Side-chain replacements in a minibinder against a glutathione-dependent peroxiredoxin

The starting design is a 94-residue helical minibinder with no reliably predicted position on its target, a glutathione-dependent peroxiredoxin from unclassified Gammaproteobacteria. All structures and binding effects described here are computed, and none has been measured.

Target sequence, possibly one domain of the protein: MIQIGEKLPSAQLFKVGEKGIDELDSLEYVSNKKVVLVAVPGAFTPTCSFKQMPGFVDHADEILSKNVDEIICVAVTNPFVMKAWGKSLSVGEKITMLADGNGAFAKACDLELDLSVMGIGKVSSRYAIIIEDGTVTSFLDEGGGGFALSSAENILEKL

Starting binder sequence: GLTEEEIAREIFEEAERNTFAGFAEAVADIDDEELRQRALDRARELRRDFRHAFDNNADGGFSFDEFDDLPASYHRRMYRLMRRVEDEYDRRHS

Predicted starting complex, target first:
């Protein structure tokens, strides 16, 4: 569960590494850092690909200049998809694309979005958070898949 | 380990499915049944075009370089379609 003032939930995340798939723990990964994390319902979807994430790409340098060590994007999918999607967005080294490949992080955060009625299954709700040494300090929660609060612009207002 | 073609197939399947699902979600609330249905039909055509482009590459001696931009092109076309649907809705109902 995400709560301001509490540690980020611990769960398994994945990324493509040099020799395959690197596994990491969410809480351990964000410890000793200031991090902006954005979670999206899915890779390659229009809202994520053409509004939300381009906004984070366009503002990445400004966000990083506010003592942010890393910008992370997370979606419930496999790490190969996240890497390909990051390439399509031209994230370069400015945004780290992490896969919630087993849905464990979305579940641990209690932020699953059940789209089974549309034939999609369980994915992540859309949200953005600021994390300082593993502690959540801001939480821009859409409460589902909408896009009104969790923008790069609104993150910048909280930094 | 996985070949480049096997990796591309994993990417293709996720991108193909998720892009259409995201589009379907986006149009679900449009209060104009004819427009919504036409939008979904057009999205299905774009999905088939993406599938055909992937299949043709795989059948012709697979090239990852040829594949590399296909998911982004498909998403961009879906984005443009969504914008056209929104503009048409506003034109009909404003």
């Amino acid at each position: 569960m995400i709560q301001i003032g509490e540690k980020l939930p611990s769960a398994q995340l994945f990324k493509v590494g040099e020799k395959g798939i690197d596994e990491l723990d969410s809480l351990e990964y964000v410890s000793n850092k200031k991090v902006v994390l954005v979670a999206v319902p899915g890779a390659f979807t229009p809202t994520c690909s053409f509004k939300q994430m381009p906004g984070f790409v366009d503002h990445a340098d400004e966000i990083l200049s506010k003592n942010v060590d890393e910008i992370i994007c997370v979606a419930v999918t496999n790490p190969f998809v996240m890497k390909a999607w990051g390439k399509s967005l031209s994230v370069g080294e400015k945004i780290t694309m992490l896969a919630d490949g087993n849905g464990a992080f979305a579940k641990a955060c209690d932020l699953e979005l059940d789209l089974s009625v549309m034939g999609i299954g369980k994915v992540s709700s859309r949200y953005a958070i600021i994390i300082e040494d593993g502690t959540v300090t801001s939480f821009l929660d859409e409460g589902g898949g909408g896009f009104a609060l969790s923008s790069a612009e609104n993150i910048l207002e909280k930094l | 380990g996985l070949t480049e073609e096997e990796i591309a197939r994993e990417i293709f399947e996720e991108a193909e499915r998720n892009t259409f699902a995201g589009f379907a979600e986006a149009v679900a609330d449009i209060d104009d049944e004819e427009l919504r249905q036409r939008a979904l039909d057009r999205a299905r055509e774009l999905r088939r075009d993406f599938r055909h482009a992937f299949d043709n590459n795989a059948d012709g001696g697979f090239s990852f370089d040829e594949f590399d931009d296909l998911p982004a092109s498909y998403h961009r076309r879906m984005y443009r379609l969504m914008r056209r649907v929104e503009d048409e809705y506003d034109r009909r109902h404003s």

Each variant is built on the working design, meaning the best so far, and compared with it. Replacements are always in the binder.

When E13R and T19L are introduced, the predicted complex with the target is about as tight as before. Both lie in helix 1, where one reverses a charge and the other exchanges a small polar side chain for a larger greasy one. The binder has no settled pose with or without them, so there are no contacts to compare. The starting design stays.

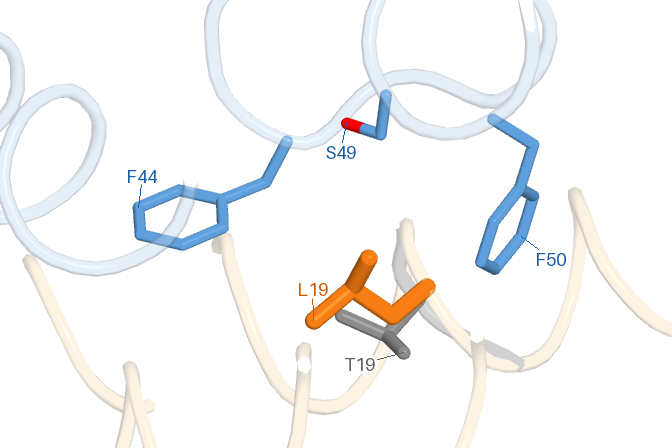
T19L near target Phe44, Ser49 and Phe50, with the earlier binder superimposed and, as in every close-up, the old side chain gray, the new one orange and target residues blue. Each close-up shows one of several predicted models, with close polar atoms joined by dashes; the text goes by what most predictions agree on, which may be fewer bonds.

For the N18R and G22I variant, the interface is predicted to bind worse. Helix 1 receives a long cation in place of a short amide, and a branched side chain where there was none. The added bulk may be hard to accommodate, but the placement remains too uncertain to tell. Neither replacement is kept.

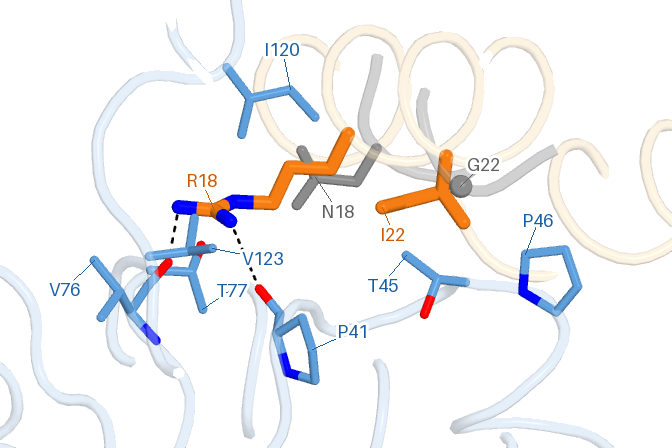
N18R and G22I near target Thr45, Pro46, Thr77 and Ile120.

The predicted outcome of E10G with E14N is a less stable complex. Two acidic residues a turn apart in helix 1 give way to residues that favor helices less, which could loosen this segment. With the binder still lacking a defined pose, no contact accounts for the loss, and the pair is dropped.

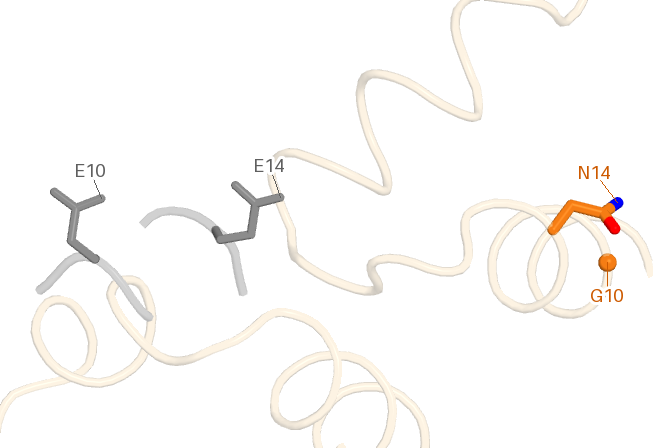
E10G and E14N with the earlier binder superimposed, and no target residue near enough to draw.

When I7D and R83Y are introduced, the modelled complex is weaker. A hydrophobic residue early in helix 1 becomes an acid, and a cation in helix 3 becomes aromatic. Neither design docks convincingly, so the cause is open. The starting design remains the working design.

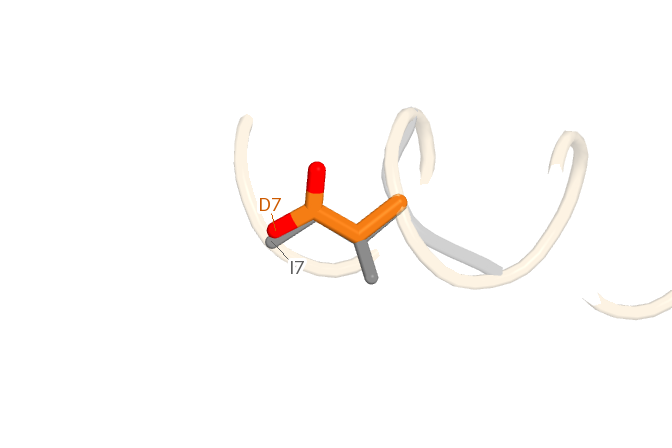
I7D with the earlier binder superimposed, and no target residue near enough to draw.

For the E10M and R76Q variant, the interface is predicted to bind better. The previously unplaced binder now takes a defined pose. Met10 in helix 1 rests against target Phe80, and Gln76 in helix 3 hydrogen-bonds to the backbone of target Ser88. A flexible nonpolar chain plausibly suits an aromatic neighbor better than a carboxylate does, and a neutral amide is a good partner for backbone. Their separate contributions are unknown, and both enter the working design.

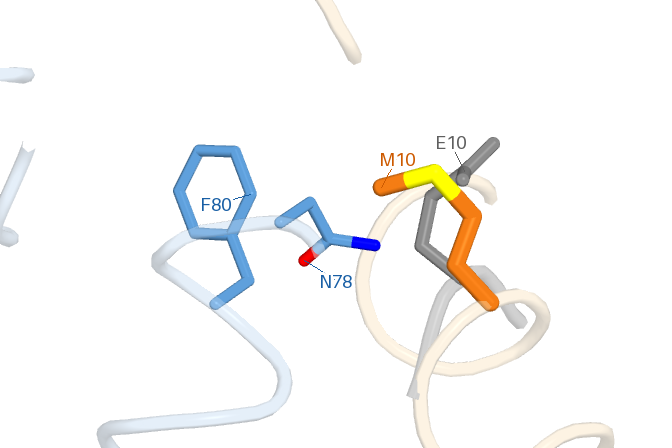
E10M beside target Asn78 and Phe80.

The predicted outcome of M10L with I11A is a strongly destabilized complex. In the working design, Met10 touches target Phe80 while its helix 1 neighbor Ile11 spans target Phe80, Val81 and Ala84. The variant loses its defined pose. Leucine preserves the nonpolar character at position 10, whereas alanine removes most of the side chain at 11, so an uncovered hydrophobic patch is a likely but unisolated cause. Both are discarded.

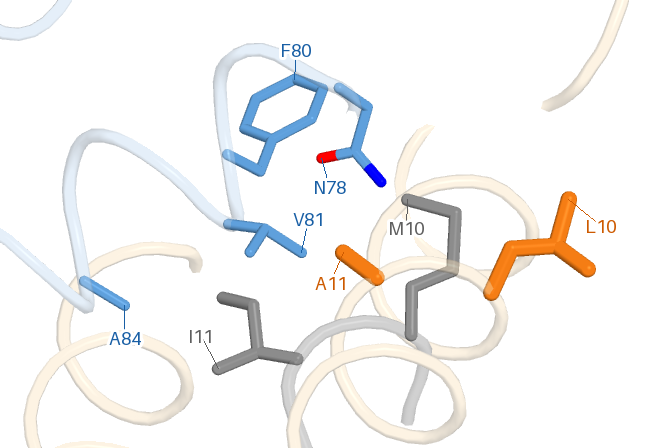
M10L and I11A near target Asn78, Phe80, Val81 and Ala84.

When H75V and M82L are introduced in helix 3, the predicted complex is tighter. His75 lay against target Phe44, Ser49 and Ser88 and hydrogen-bonded to Ser49, while Val75 retains only Phe44. Met82 touched target Phe50, and Leu82 has no consistent partner. These shrinking contacts do not explain the gain, although a compact nonpolar valine may fit beside Phe44 more easily than a polar ring. Both replacements are carried forward.

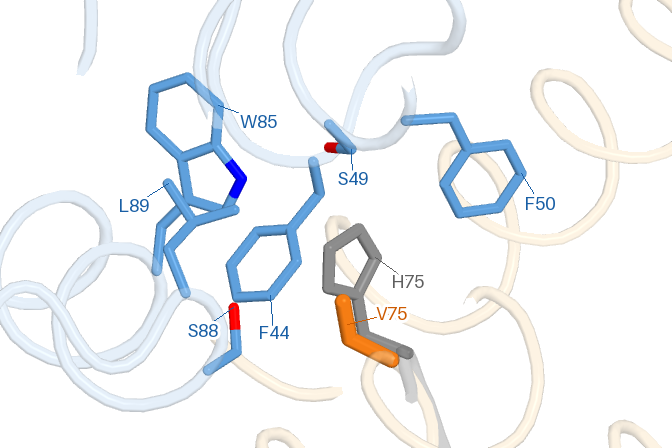
H75V among target Phe44, Ser49, Phe50 and Ser88.

For the I11W and V75L variant, the interface is predicted to bind much worse. Ile11 in helix 1 was seated on target Val81 and Ala84, and Val75 in helix 3 on target Phe44. With both enlarged, the binder no longer finds a dependable position. The new residues are still hydrophobic, which suggests a problem of size or shape at one or both sites. Ile11 and Val75 stay.

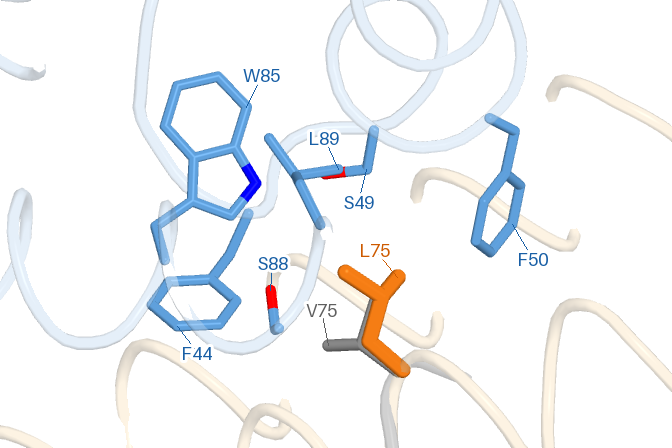
V75L superimposed on the earlier pose, near target Phe44, Ser49, Phe50 and Ser88.

The predicted outcome of A24P with D65E is a large stabilization of the complex. Neither position 24 in helix 1 nor position 65 in helix 3 makes steady contact with the target, before or after, so direct contacts offer no explanation. Proline restricts the backbone and glutamate favors helices more than aspartate does, so the pair may adjust how the binder presents its helices. Both join the working design.

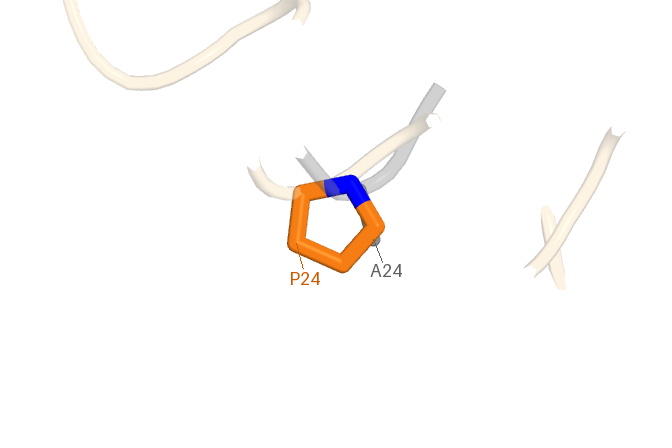
A24P with the earlier binder superimposed, and no target residue near enough to draw.

When A15V and P71V are introduced, the modelled complex is weaker. Ala15 in helix 1 and Pro71 in helix 3 both meet target Phe44, as do the two valines. Nearby, binder Thr19 trades its hydrogen bonds to the Phe44 backbone for simple packing, and binder Ala72 leaves target Ser88. The branched side chains may nudge the helices out of their close fit around the ring. The working design is unchanged.

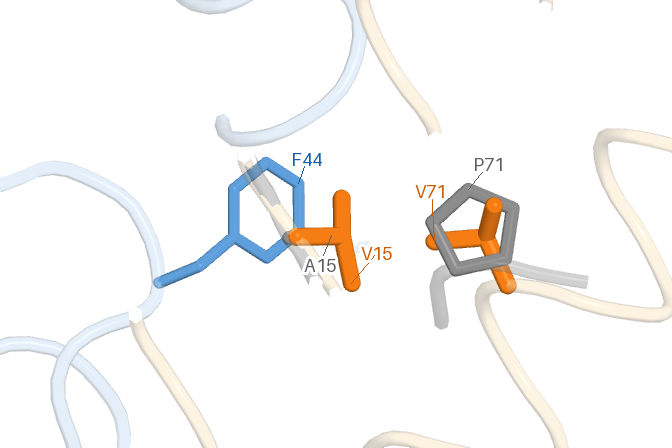
A15V and P71V beside target Phe44.

For the T19L and L82F variant, the interface is predicted to bind better. Leu19 in helix 1 gives up the hydrogen bonds that Thr19 made to the backbone of target Phe44 and leans on target Phe50. In helix 3, Leu82 had by now settled against Phe50, and Phe82 keeps that contact while also reaching target Lys51. Binder Phe23 and Met78 close in on Phe50 too, and binder Val75 shifts from it to target Ser88.

A fuller hydrophobic enclosure of Phe50 seems to outweigh the lost hydrogen bonds. T19L brought no gain alongside E13R in the unplaced starting design, so any benefit from it may depend on context. Both replacements are retained.

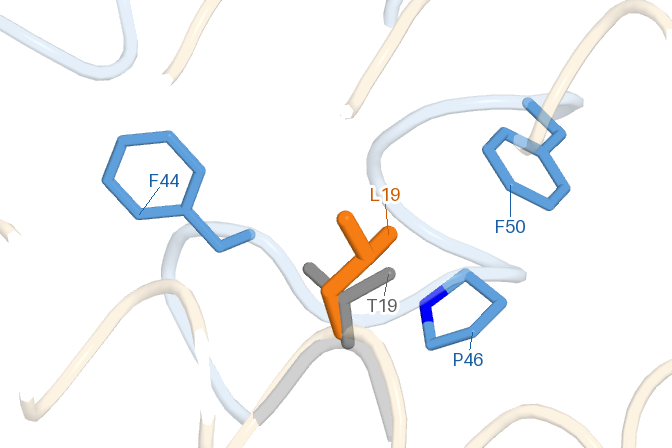
T19L near target Phe44, Pro46 and Phe50.

The predicted outcome of I7R with N18D is a severely destabilized complex. In helix 1, Ile7 lay on target Phe80, and Asn18 hydrogen-bonded to the backbone of target Ala43 while fitting against target Phe44 and Thr45. The variant has no trustworthy pose. Arginine brings charge to a nonpolar contact, and aspartate lacks the amide group that can donate a hydrogen bond to a backbone carbonyl. Either could be responsible, and neither is kept.

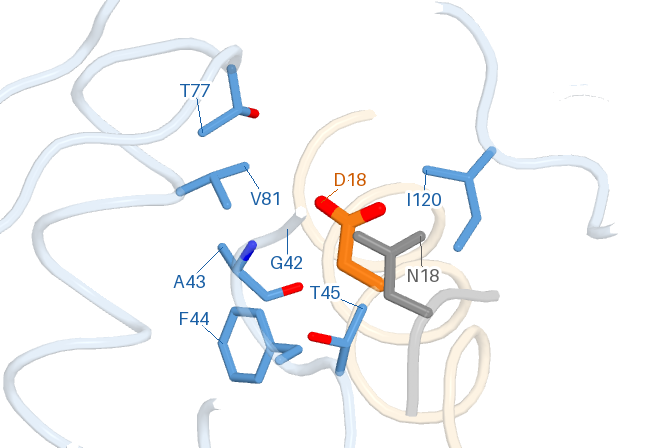
N18D superimposed on the earlier pose, near target Ala43, Phe44, Thr45 and Thr77.

When M10Y and L19M are introduced in helix 1, the predicted complex is essentially no different. Met10 now only grazes target Asn78, Phe80 and Val81, and Tyr10 just brushes Asn78 and Val81, suggesting a peripheral position. Met19 keeps leucine's contact with target Phe50, adds target Pro46 and forms a main-chain hydrogen bond with target Phe44. These additions bring no net advantage, so Met10 and Leu19 remain.

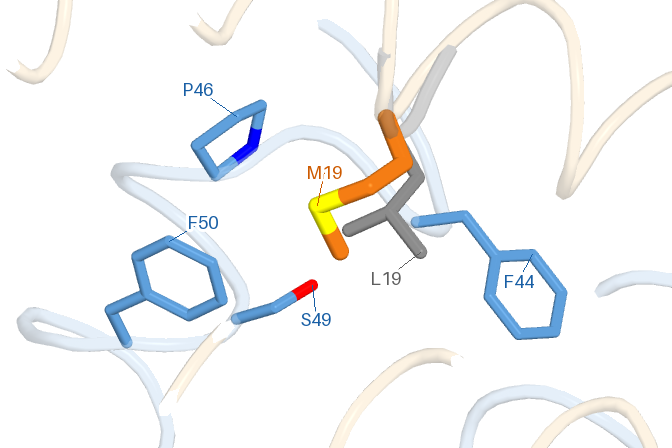
L19M near target Phe44, Pro46, Ser49 and Phe50.

For the L19I and Y79R variant, the interface is predicted to bind far worse. Leu19 in helix 1 and Tyr79 in helix 3 both pressed on target Phe50, and the pose becomes uncertain without them. Isoleucine branches closer to the backbone than leucine, while arginine puts a charge where an aromatic ring helped cover Phe50. Either change could disrupt that cluster, and the variant is set aside.

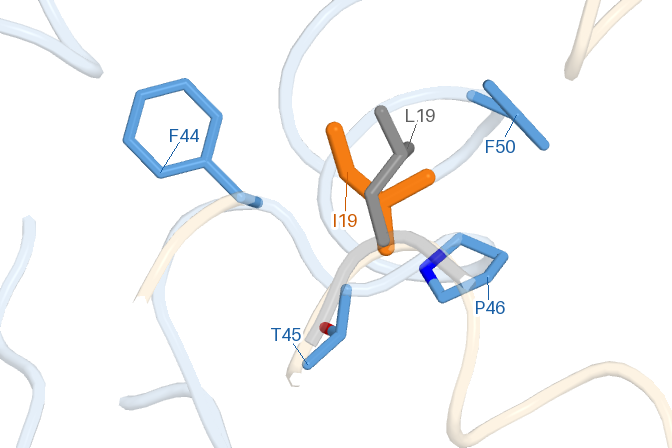
L19I near target Phe44, Thr45, Pro46 and Phe50.

The predicted outcome of L19F with F23T is a much less stable complex. Both original helix 1 residues contacted target Phe50. Phe19 spreads across target Phe44, Thr45, Pro46, Ser49 and Phe50, with a main-chain hydrogen bond to Phe44, but Thr23 only skims Pro46. Elsewhere, binder Ile11 gains target Phe44, binder Ala21 gains target Ile120, and binder Phe82 gains Pro46 while losing target Lys51. The wider contact apparently cannot offset a shifted fit and the loss of Phe23 from Phe50. Both replacements are dropped.

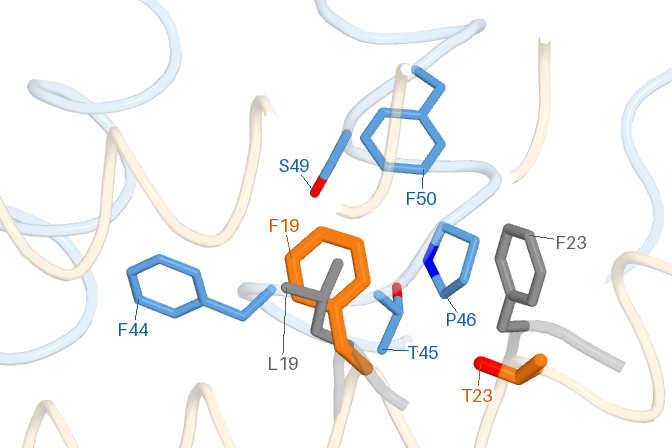
L19F and F23T near target Phe44, Thr45, Pro46, Ser49 and Phe50.

When R17K and L19Y are introduced in helix 1, the modelled complex is far weaker. Arg17 lay along target Ile120, whereas the shorter Lys17 makes only glancing contact with target Gly119 and Ile120. Tyr19 keeps target Phe50 and adds target Pro46 and a main-chain hydrogen bond to target Phe44. Binder Ala21 reaches Ile120, but binder Phe23 comes off Phe50. Both variants with a ring at position 19 lose that Phe23 contact, which may be the shared cost, though each carries a second replacement. Arg17 and Leu19 stay.

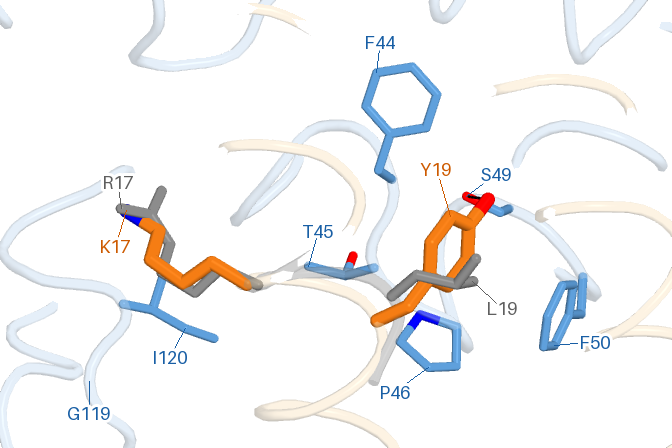
R17K and L19Y near target Phe44, Pro46, Phe50, Gly119 and Ile120.

For the R17L and Y79R variant, the interface is predicted to bind much worse. The contacts of Arg17 in helix 1 with target Ile120 and of Tyr79 in helix 3 with target Phe50 give way to an unresolved pose. Y79R has now accompanied two large predicted losses with different partners, which points to a need for the ring at 79, though leucine at 17 may also contribute. The working design stands.

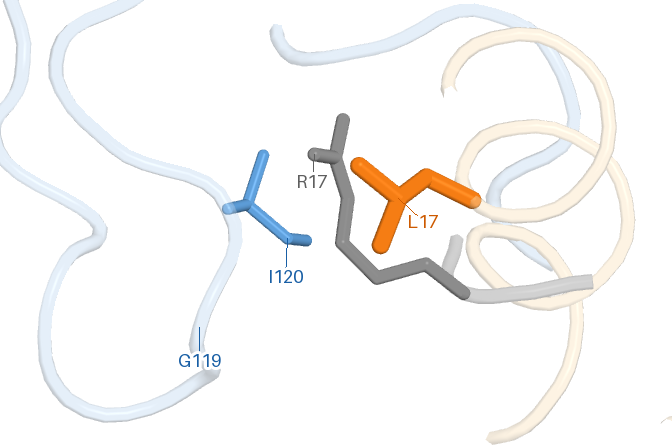
R17L superimposed on the earlier pose, beside target Gly119 and Ile120.

The predicted outcome of G22Y with F82Y is a practically unchanged complex. Gly22 in helix 1 was in faint contact with target Pro46 and Met118, while Tyr22 lies against target Thr45, Pro46 and Ile120. In helix 3, Tyr82 preserves the packing of Phe82 on target Phe50 and Lys51 and adds a hydrogen bond to Lys51. There appears to be room for both, but the cost of taking polar groups out of water may cancel the new contacts. Neither is adopted.

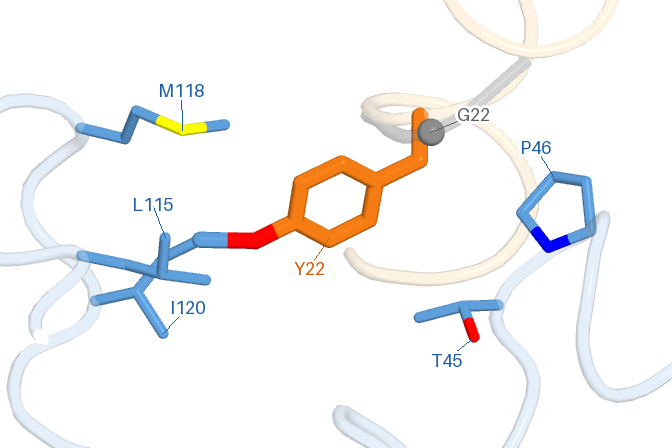
G22Y near target Thr45, Pro46, Met118 and Ile120.

The best design overall is the one completed by T19L and L82F. It differs from the start by E10M, T19L, A24P, D65E, H75V, R76Q and M82F, has a confidently modelled interface, and is predicted to bind far better.

Final binder sequence: GLTEEEIARMIFEEAERNLFAGFPEAVADIDDEELRQRALDRARELRRDFRHAFDNNADGGFSFEEFDDLPASYVQRMYRLFRRVEDEYDRRHS

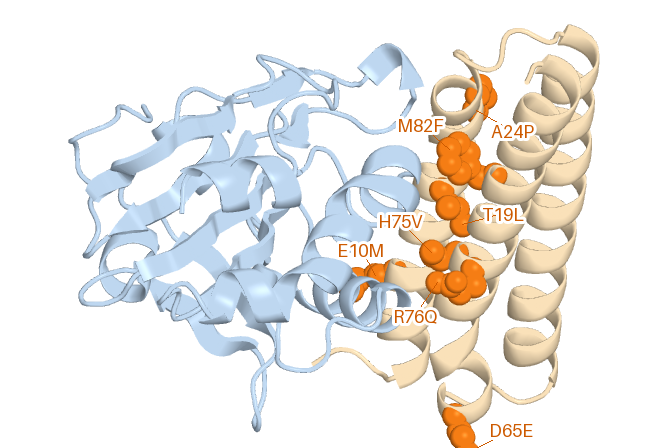
The final complex, with the target pale blue, the binder pale orange and side chains that differ from the start as orange spheres.

Against this target, the predictions favor a close hydrophobic fit around Phe50, Phe44 and the patch formed by Phe80, Val81 and Ala84. Binder Leu19, Phe23, Met78, Tyr79 and Phe82 enclose Phe50, with leucine or possibly methionine preferred at 19 and aromatic rings at 23, 79 and 82. Phe44 is met by compact side chains at binder Ala15, Pro71 and Val75. Binder Ile7 and Ile11 cover the patch with medium-sized aliphatic groups, while neighboring position 10 seems more tolerant.

Polar contacts surround this core. Binder Asn18 and Gln76 offer neutral amides to the backbone of target Ala43 and Ser88, binder Glu14 hydrogen-bonds to target Thr77, and binder Asp68 and Asp69 form salt bridges with target Lys87, though these two acids were never varied. Binder Arg17 supplies a long side chain over target Ile120. Pro24 and Glu65 are favored as a pair despite making no steady contact.

With the caveat that every replacement was tested in a pair, the predictions argue against charge at binder positions 7, 18 and 79, much smaller or larger residues at 11, extra bulk around target Phe44, and aromatic rings at 19 or other changes that cost Phe23 its place on target Phe50. They favor preserving the fit of these hydrophobic clusters over simply adding contacts.